Client: The target is an AAA family ATPase from Nocardiaceae.

Target sequence: MIRVLVGPPCAGKSTYIAEHAEPGDTIVDFDALAKAFGSTAHHDTPLSMRRVVHAARHAAITQILMGRVENAWIIDTDPTRMMKAQYRRAGAEIVLLDPGLADCLQRAAEDNRPDWTADQIRRWYRMRKTA

Starting nanobody: DVQLVESGGGLVQPGGSLRLSCAASGFTSSIYDMGWFRQAPGKEREFIGAISWKTGAPYYAVSEKGRFTISRDNSKNTLYLQMNSLRPEDTAVYYCAAVTRPPRSMRDPASWAYWGQGTLVTVSS

A model of the two together, with the target as the first chain:
Amino acid sequence: MIRVLVGPPCAGKSTYIAEHAEPGDTIVDFDALAKAFGSTAHHDTPLSMRRVVHAARHAAITQILMGRVENAWIIDTDPTRMMKAQYRRAGAEIVLLDPGLADCLQRAAEDNRPDWTADQIRRWYRMRKTA
Amino acid sequence: DVQLVESGGGLVQPGGSLRLSCAASGFTSSIYDMGWFRQAPGKEREFIGAISWKTGAPYYAVSEKGRFTISRDNSKNTLYLQMNSLRPEDTAVYYCAAVTRPPRSMRDPASWAYWGQGTLVTVSS
């Protein structure tokens, strides 16, 4: 089973995975990959490493959608229409985590996220209103 | 012994709003997730969304474009579904569901152990 969690920053996607994943499940999480590549920044990965992590993330997703693993979790904050179609074609469950703007902003503050995180959360909700 | 009781269904005009409630009782194990499904005539039961009971974090089927909001009142052990901008295609029986363990598949009804009897929502001009 492939599960794709969509939602704004600080929606609780990683926490949901930690509560629901079993040992041996493949987890694709940008921040976890950045940490594995040597990032020590708290949700503030340097630009050059960010490009490397995105490349690795895309390669992992490609292999998962080809059926290389039995169970997988993919964090995809704002997938494109094409990505959504690819997820559906592979039989993935696409699920939106949306606690609301105010809750996400509060969680960002409580988790000491970088100041630009609030702007990302507001942008994510603004884009949903135009859909 | 375990009961999920939905309420709040009824007839509403297109563009209208409706709030469904699901009161949970009789659980001897902690609730993990509670959620909403719907079944339109002649269709399969469709996942709408759910909430983590521990964290209060809601999650939805991606096809929901912000018209539906899931919340809970932990003091009343009650799940809510706020539906706005209702359309005729939202006409269905709405079911409350619960699990006491993480569901293996969020959208598969077989992964949800406990069910209410459903409440009918009709959206018609």

Consultant: The structures here are computed rather than measured, so every effect on binding is a prediction too.

Client: The first round pairs D33->W in CDR1 with D108->R in CDR3, numbering sequentially along each chain. D33 hydrogen-bonds to target H20, while D108 only grazes target E93. Is the variant predicted to bind more tightly than the start?

Consultant: No, far less tightly, and it has no reliable pose. Losing the H20 bond may matter, but the two replacements cannot be judged separately. The start remains the working design.

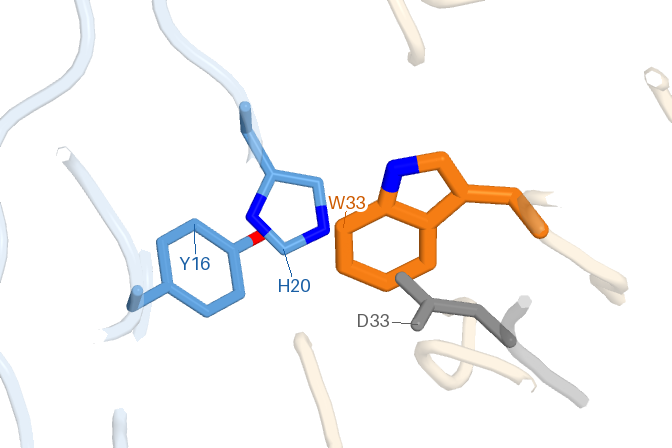
D33->W beside target Y16 and H20, with the old side chain gray, the new one orange and target residues blue. Each close-up shows one of several predicted models, with close polar atoms joined by dashes; the discussion ignores those that don't recur across predictions.

Client: In CDR3, R104 makes a backbone hydrogen bond to target R3. Is R104->Q an upgrade?

Consultant: No, a large predicted downgrade, with no dependable placement. Glutamine could make the same backbone bond, so that contact does not explain the loss.

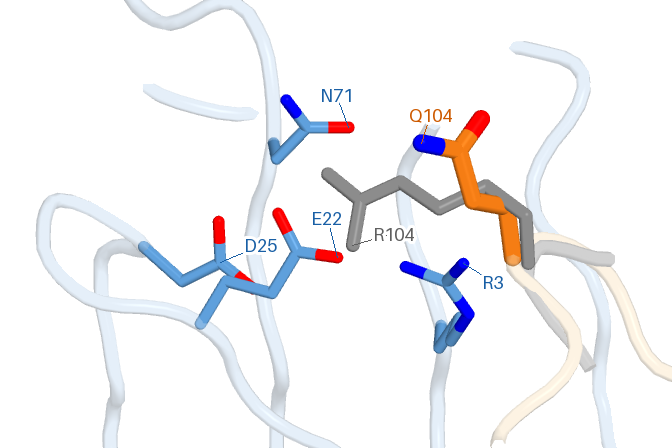
R104->Q laid onto the earlier design's pose, near target R3, E22, D25 and N71.

Client: Its neighbor S105 hydrogen-bonds to E93, on a target strand. Is S105->Y likely to strengthen binding?

Consultant: No, it is predicted to weaken it greatly, and the binding mode becomes uncertain. Tyrosine keeps a hydroxyl, but probably holds it too far out to replace serine's.

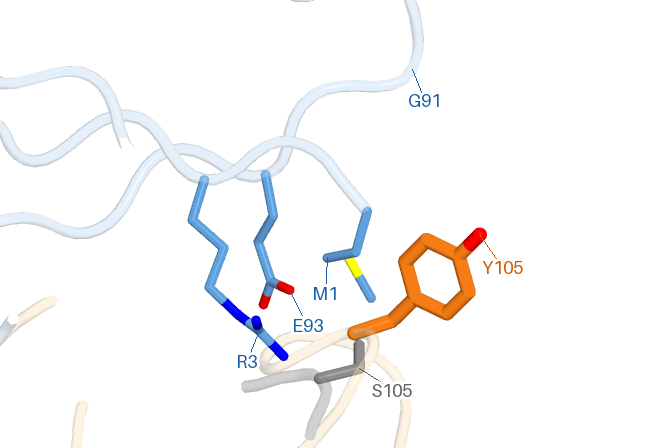
S105->Y with target M1, R3, G91 and E93.

Client: P58 in CDR2 rests against target D98 and P99 and shares a backbone hydrogen bond with D98. Is binding preserved, improved or reduced following P58->L?

Consultant: Sharply reduced in the prediction, with no convincing complex. Proline's ring may hold CDR2 in a shape that suits this target loop.

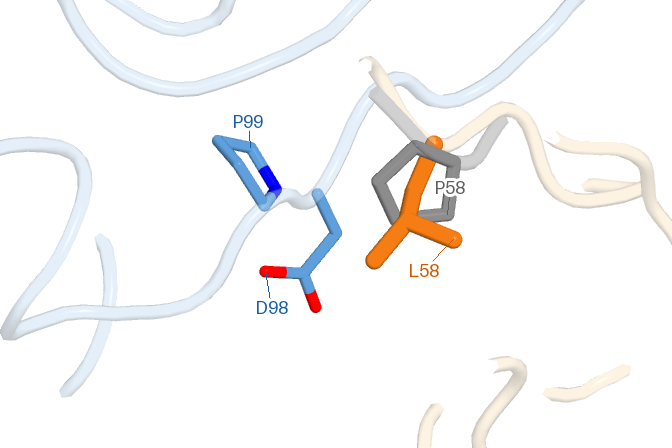
P58->L next to target D98 and P99.

Client: M106 in CDR3 nestles against target Y16, W73 and V95, with a backbone bond to E93. Does M106->V enhance binding?

Consultant: No, it reduces predicted binding, and the pose is unresolved. Valine is hydrophobic too, but is probably too short to reach across that patch.

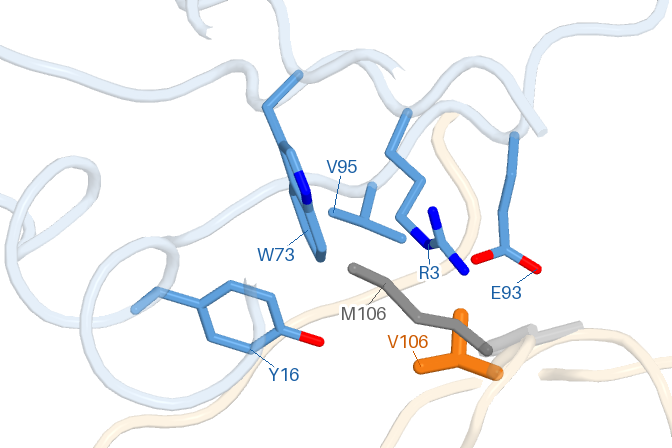
M106->V among target R3, Y16, W73, E93 and V95.

Client: The next round combines M106->L, at that same patch, with R107->T. Binder R107 lies against target E93 and makes a backbone bond to it. Will the pair let the binder engage more strongly?

Consultant: Yes, much more strongly as modeled, and this becomes the working design. L106 keeps methionine's contacts and adds target R3. T107 keeps the backbone bond and gains another hydrogen bond to E93, whose carboxylate plausibly suits a short hydroxyl side chain. This round alone cannot divide the credit.

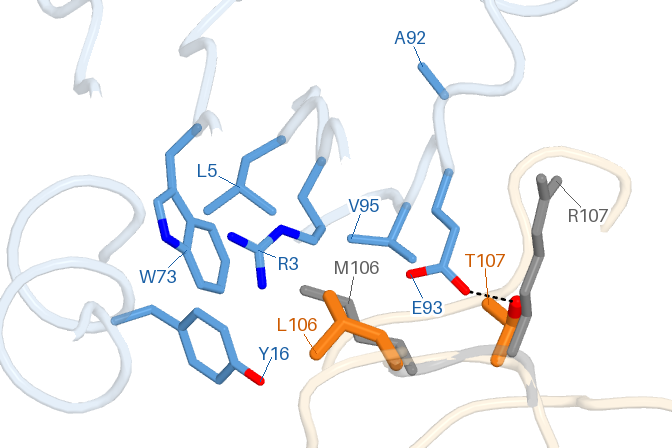
M106->L and R107->T with target R3, Y16, W73, E93 and V95.

Client: Binder D33 now hydrogen-bonds to target Y16 and H20 and leans on H20. Does the D33->R variant bind more tightly than the working design?

Consultant: No, it is expected to bind far less tightly, and no trustworthy pose emerges. A long, positive arginine probably cannot replace a compact hydrogen-bond acceptor beside this helix.

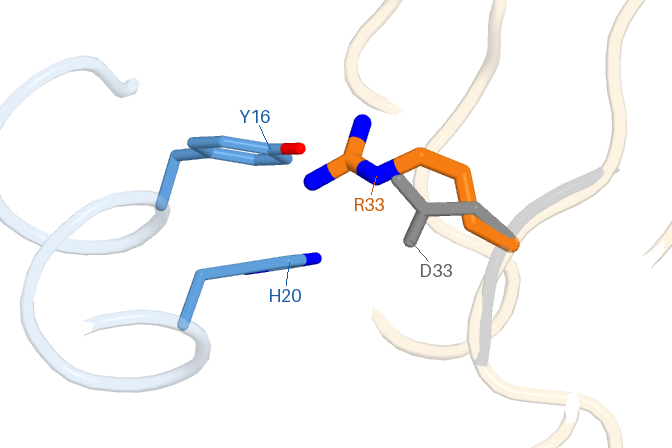
D33->R laid onto the earlier design's pose, beside target Y16 and H20.

Client: Binder L106 touches target R3, Y16, W73 and V95, with a backbone bond to E93. Is going back with L106->M an upgrade?

Consultant: Yes, a predicted upgrade, and it is carried forward. Methionine keeps those contacts and also reaches target L5, perhaps because it is longer and more flexible. Meanwhile, binder R104 loses a salt bridge to target E22 and a hydrogen bond to N71, but escapes the like charge of R3. The working design now differs from the start only by R107->T, which isolates threonine as beneficial.

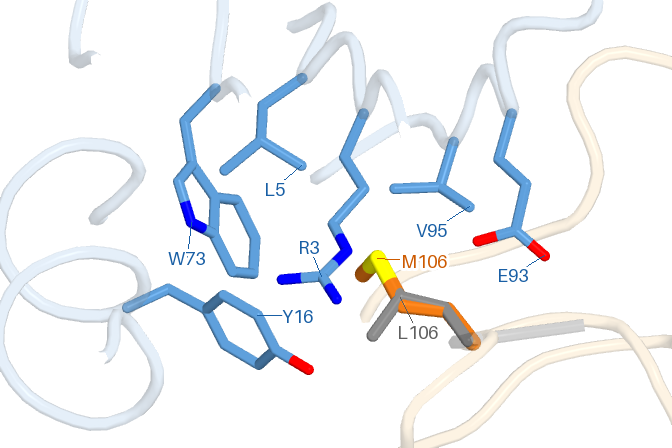
L106->M among target R3, L5, Y16, W73, E93 and V95.

Client: Binder R104 still has its backbone bond to target R3. Is R104->W likely to strengthen binding?

Consultant: No, it probably weakens it greatly, and the prediction gives no settled pose. Both glutamine and tryptophan remove a positive charge, which may matter, though the backbone contact does not show why.

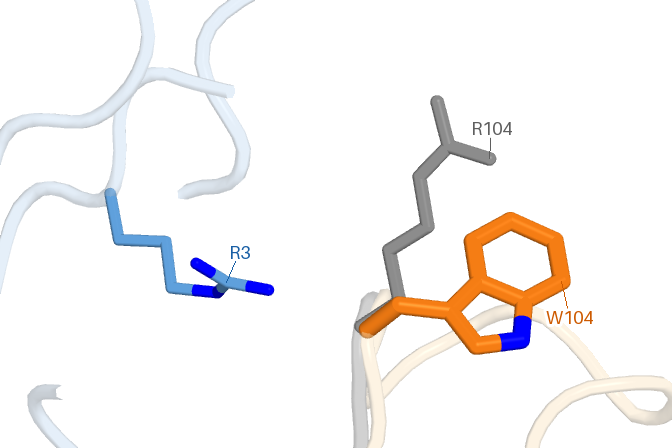
R104->W beside target R3.

Client: Binder P58 touches target P99 and retains its backbone bond with D98. Is binding preserved, improved or reduced following P58->I?

Consultant: Predicted binding is greatly reduced. I58 only brushes target L96, L97 and D98. Binder Y60 gains contact with L96, but binder D33 and S52 lose contacts on the helix carrying Y16 and H20. As with leucine, this suggests proline helps position more than itself.

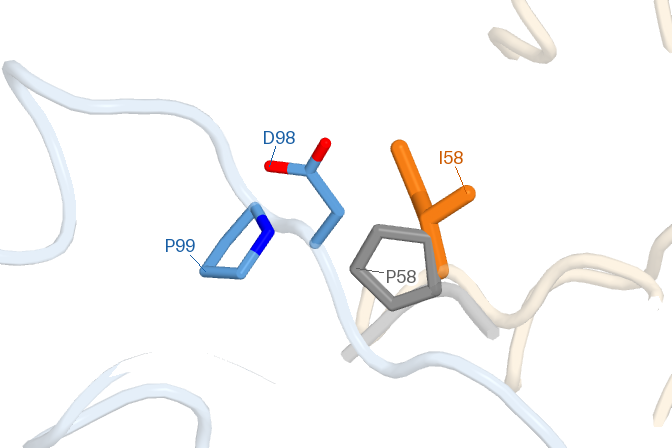
P58->I next to target D98 and P99.

Client: Binder T107 sits against target E93, hydrogen-bonding through both backbone and side chain. Does T107->Y enhance binding?

Consultant: No, it markedly reduces computed binding. Y107 still touches E93, but trades those bonds for one to the backbone of target I94. Binder Y60 and P103 gain contacts, while D33 and S52 again lose some on the helix. The bulky ring may shift the whole binder.

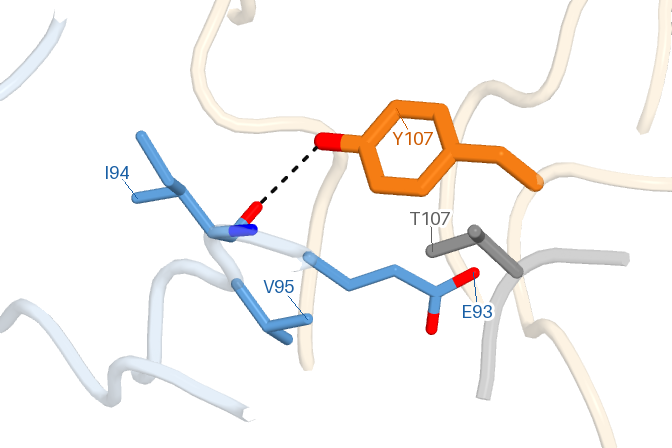
T107->Y along target E93, I94 and V95.

Client: A57 in CDR2 scarcely reaches target A11. Will A57->I let the binder engage more strongly?

Consultant: Yes, more strongly by prediction, so it joins the working design. I57 fits against target G12, T15 and L97. The larger hydrophobic side chain probably fills space between helix and strand, outweighing the loss of binder P58's backbone bond with target D98.

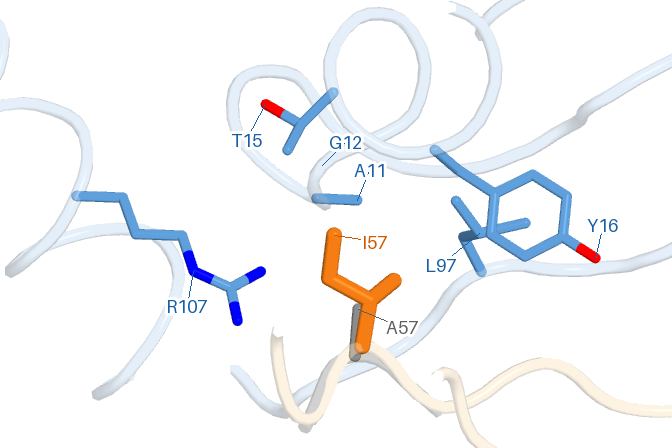
A57->I among target A11, G12, T15, Y16, L97 and R107.

Client: Binder S105 still hydrogen-bonds to target E93. Does the S105->D variant bind more tightly than the working design?

Consultant: No, far less tightly in the model, with no clear docking arrangement. Aspartate likely puts a repelling negative charge where E93 had a hydrogen-bond donor.

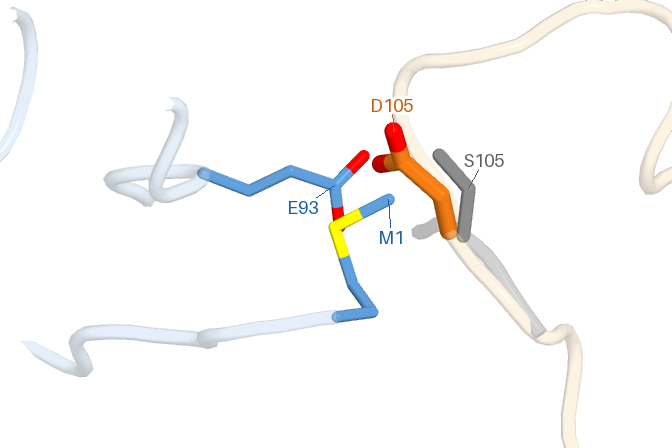
S105->D laid onto the earlier design's pose, near target M1 and E93.

Client: S105->Y and T107->R together replace both binder hydroxyls that bond to target E93. Is that an upgrade?

Consultant: No, a steep predicted downgrade, without a credible pose. Arginine might seem a natural partner for glutamate, but earlier rounds favor the small hydroxyl residue at each position, so both replacements may contribute.

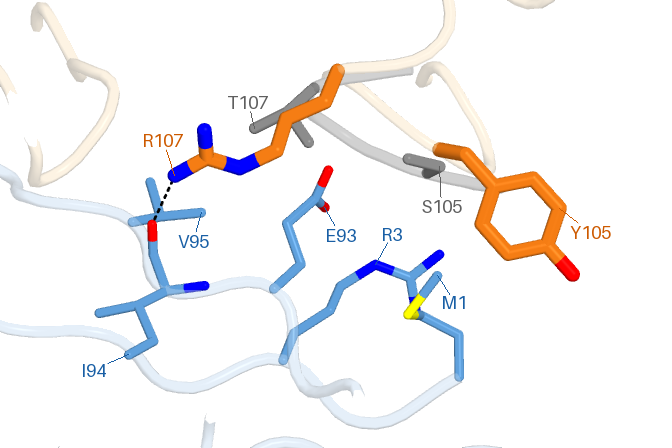
S105->Y and T107->R with target M1, R3, E93, I94 and V95.

Client: S52 in CDR2 touches target Y16 and hydrogen-bonds to E19, while P102 in CDR3 rests on target H20. Are S52->N and P102->N together likely to strengthen binding?

Consultant: No, they are expected to weaken it substantially. Both asparagines touch H20, and N102 bonds to its backbone. Binder Y32, K54 and T55 also gain contacts, including a salt bridge from K54 to E19. However, serine's interactions vanish, and binder D33 and M106 lose their packing against H20 and L5, respectively. Those losses may outweigh the gains, though neither replacement can be singled out.

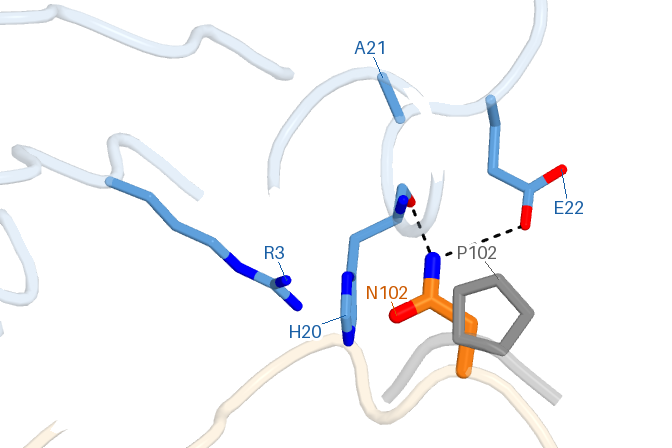
P102->N near target R3, H20, A21 and E22.

Client: Another round pairs S52->W with Y59->M. Binder S52 contacts target Y16 and E19, while Y59, also in CDR2, hydrogen-bonds to Y16 and lies against Y16, V95 and L97. Is binding preserved, improved or reduced?

Consultant: Reduced, according to the prediction. W52 spreads over target T15, Y16, E19 and H20, and M59 keeps tyrosine's packing partners, but neither retains its hydrogen bond. Binder I57 moves off target G12 and T15 and meets target R107. Binder K54 gains a salt bridge and P58 recovers its backbone bond, apparently without offsetting the losses. Either replacement could be responsible.

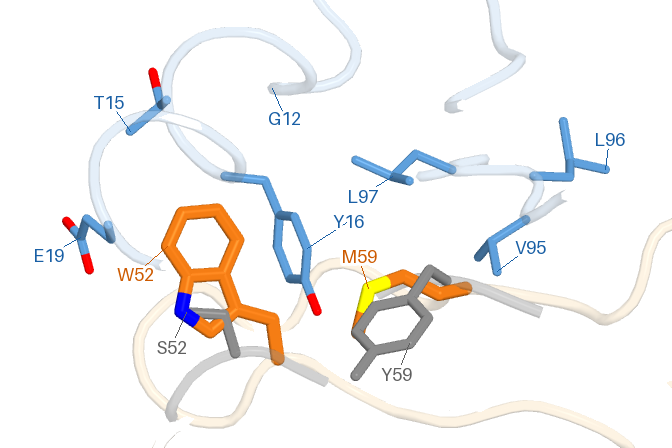
S52->W and Y59->M with target T15, Y16, E19, V95 and L97.

Client: Y32 in CDR1 lightly skims target E19 and H20. Binder M106 contacts target R3, L5, Y16 and V95, with its backbone bond to E93. Does Y32->N with M106->D enhance binding?

Consultant: No, it greatly reduces predicted binding. N32 hardly meets H20. D106 keeps the backbone bond and V95 contact and hydrogen-bonds to Y16, but brings negative charge close to E93. Binder D33, S52 and Y59 each lose an interaction with Y16. A carboxylate in this largely hydrophobic patch is a plausible cause, although Y32->N may contribute.

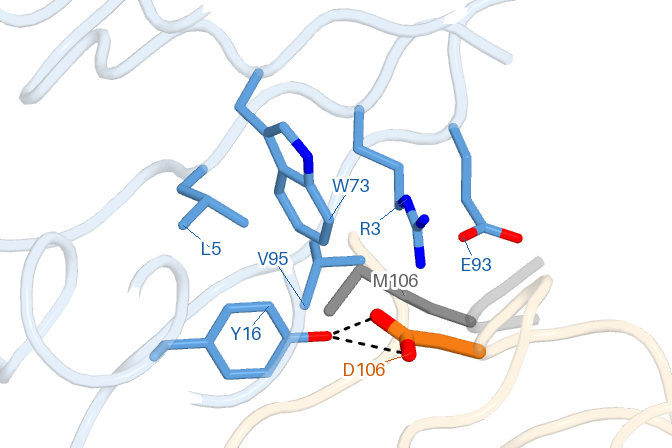
M106->D among target R3, L5, Y16, W73, E93 and V95.

Client: Which design comes out best overall?

Consultant: The working design carrying A57->I and R107->T, with methionine at 106. It is predicted to bind far better than the start.

Its sequence: DVQLVESGGGLVQPGGSLRLSCAASGFTSSIYDMGWFRQAPGKEREFIGAISWKTGIPYYAVSEKGRFTISRDNSKNTLYLQMNSLRPEDTAVYYCAAVTRPPRSMTDPASWAYWGQGTLVTVSS

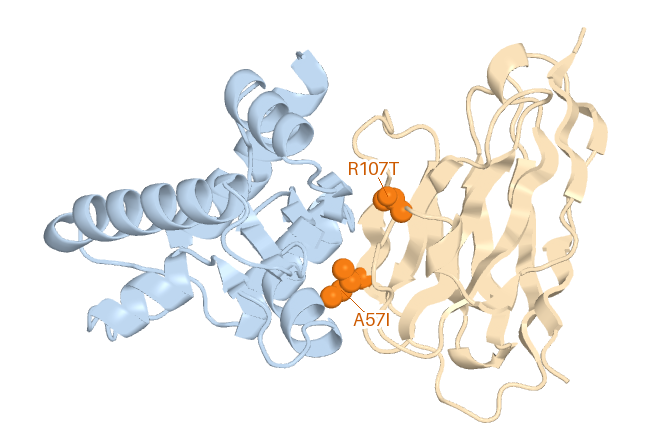
The whole final complex, with the target pale blue, the binder pale orange and side chains that differ from the start as orange spheres.

Client: What does this target want from a binder?

Consultant: The predictions favor a binder that spans the target's E93 to D98 strand and the helix carrying Y16 and H20. Along the strand, they favor small hydroxyl side chains at binder S105 and T107 for target E93, with framework Y60 pairing backbones with target L96. Between strand and helix, they favor hydrophobic reach: binder I57 against target G12, T15 and L97, and a flexible M106 against target L5, Y16 and V95.

On the helix, the best design keeps hydrogen bonds from binder D33, S52 and Y59, though the latter two change only in paired replacements. The predictions also favor keeping binder P58, probably for its shape, and R104, for less clear reasons. They disfavor bulky residues at binder positions 33, 105 and 107, negative charge near target E93, and a shortened side chain at binder position 106.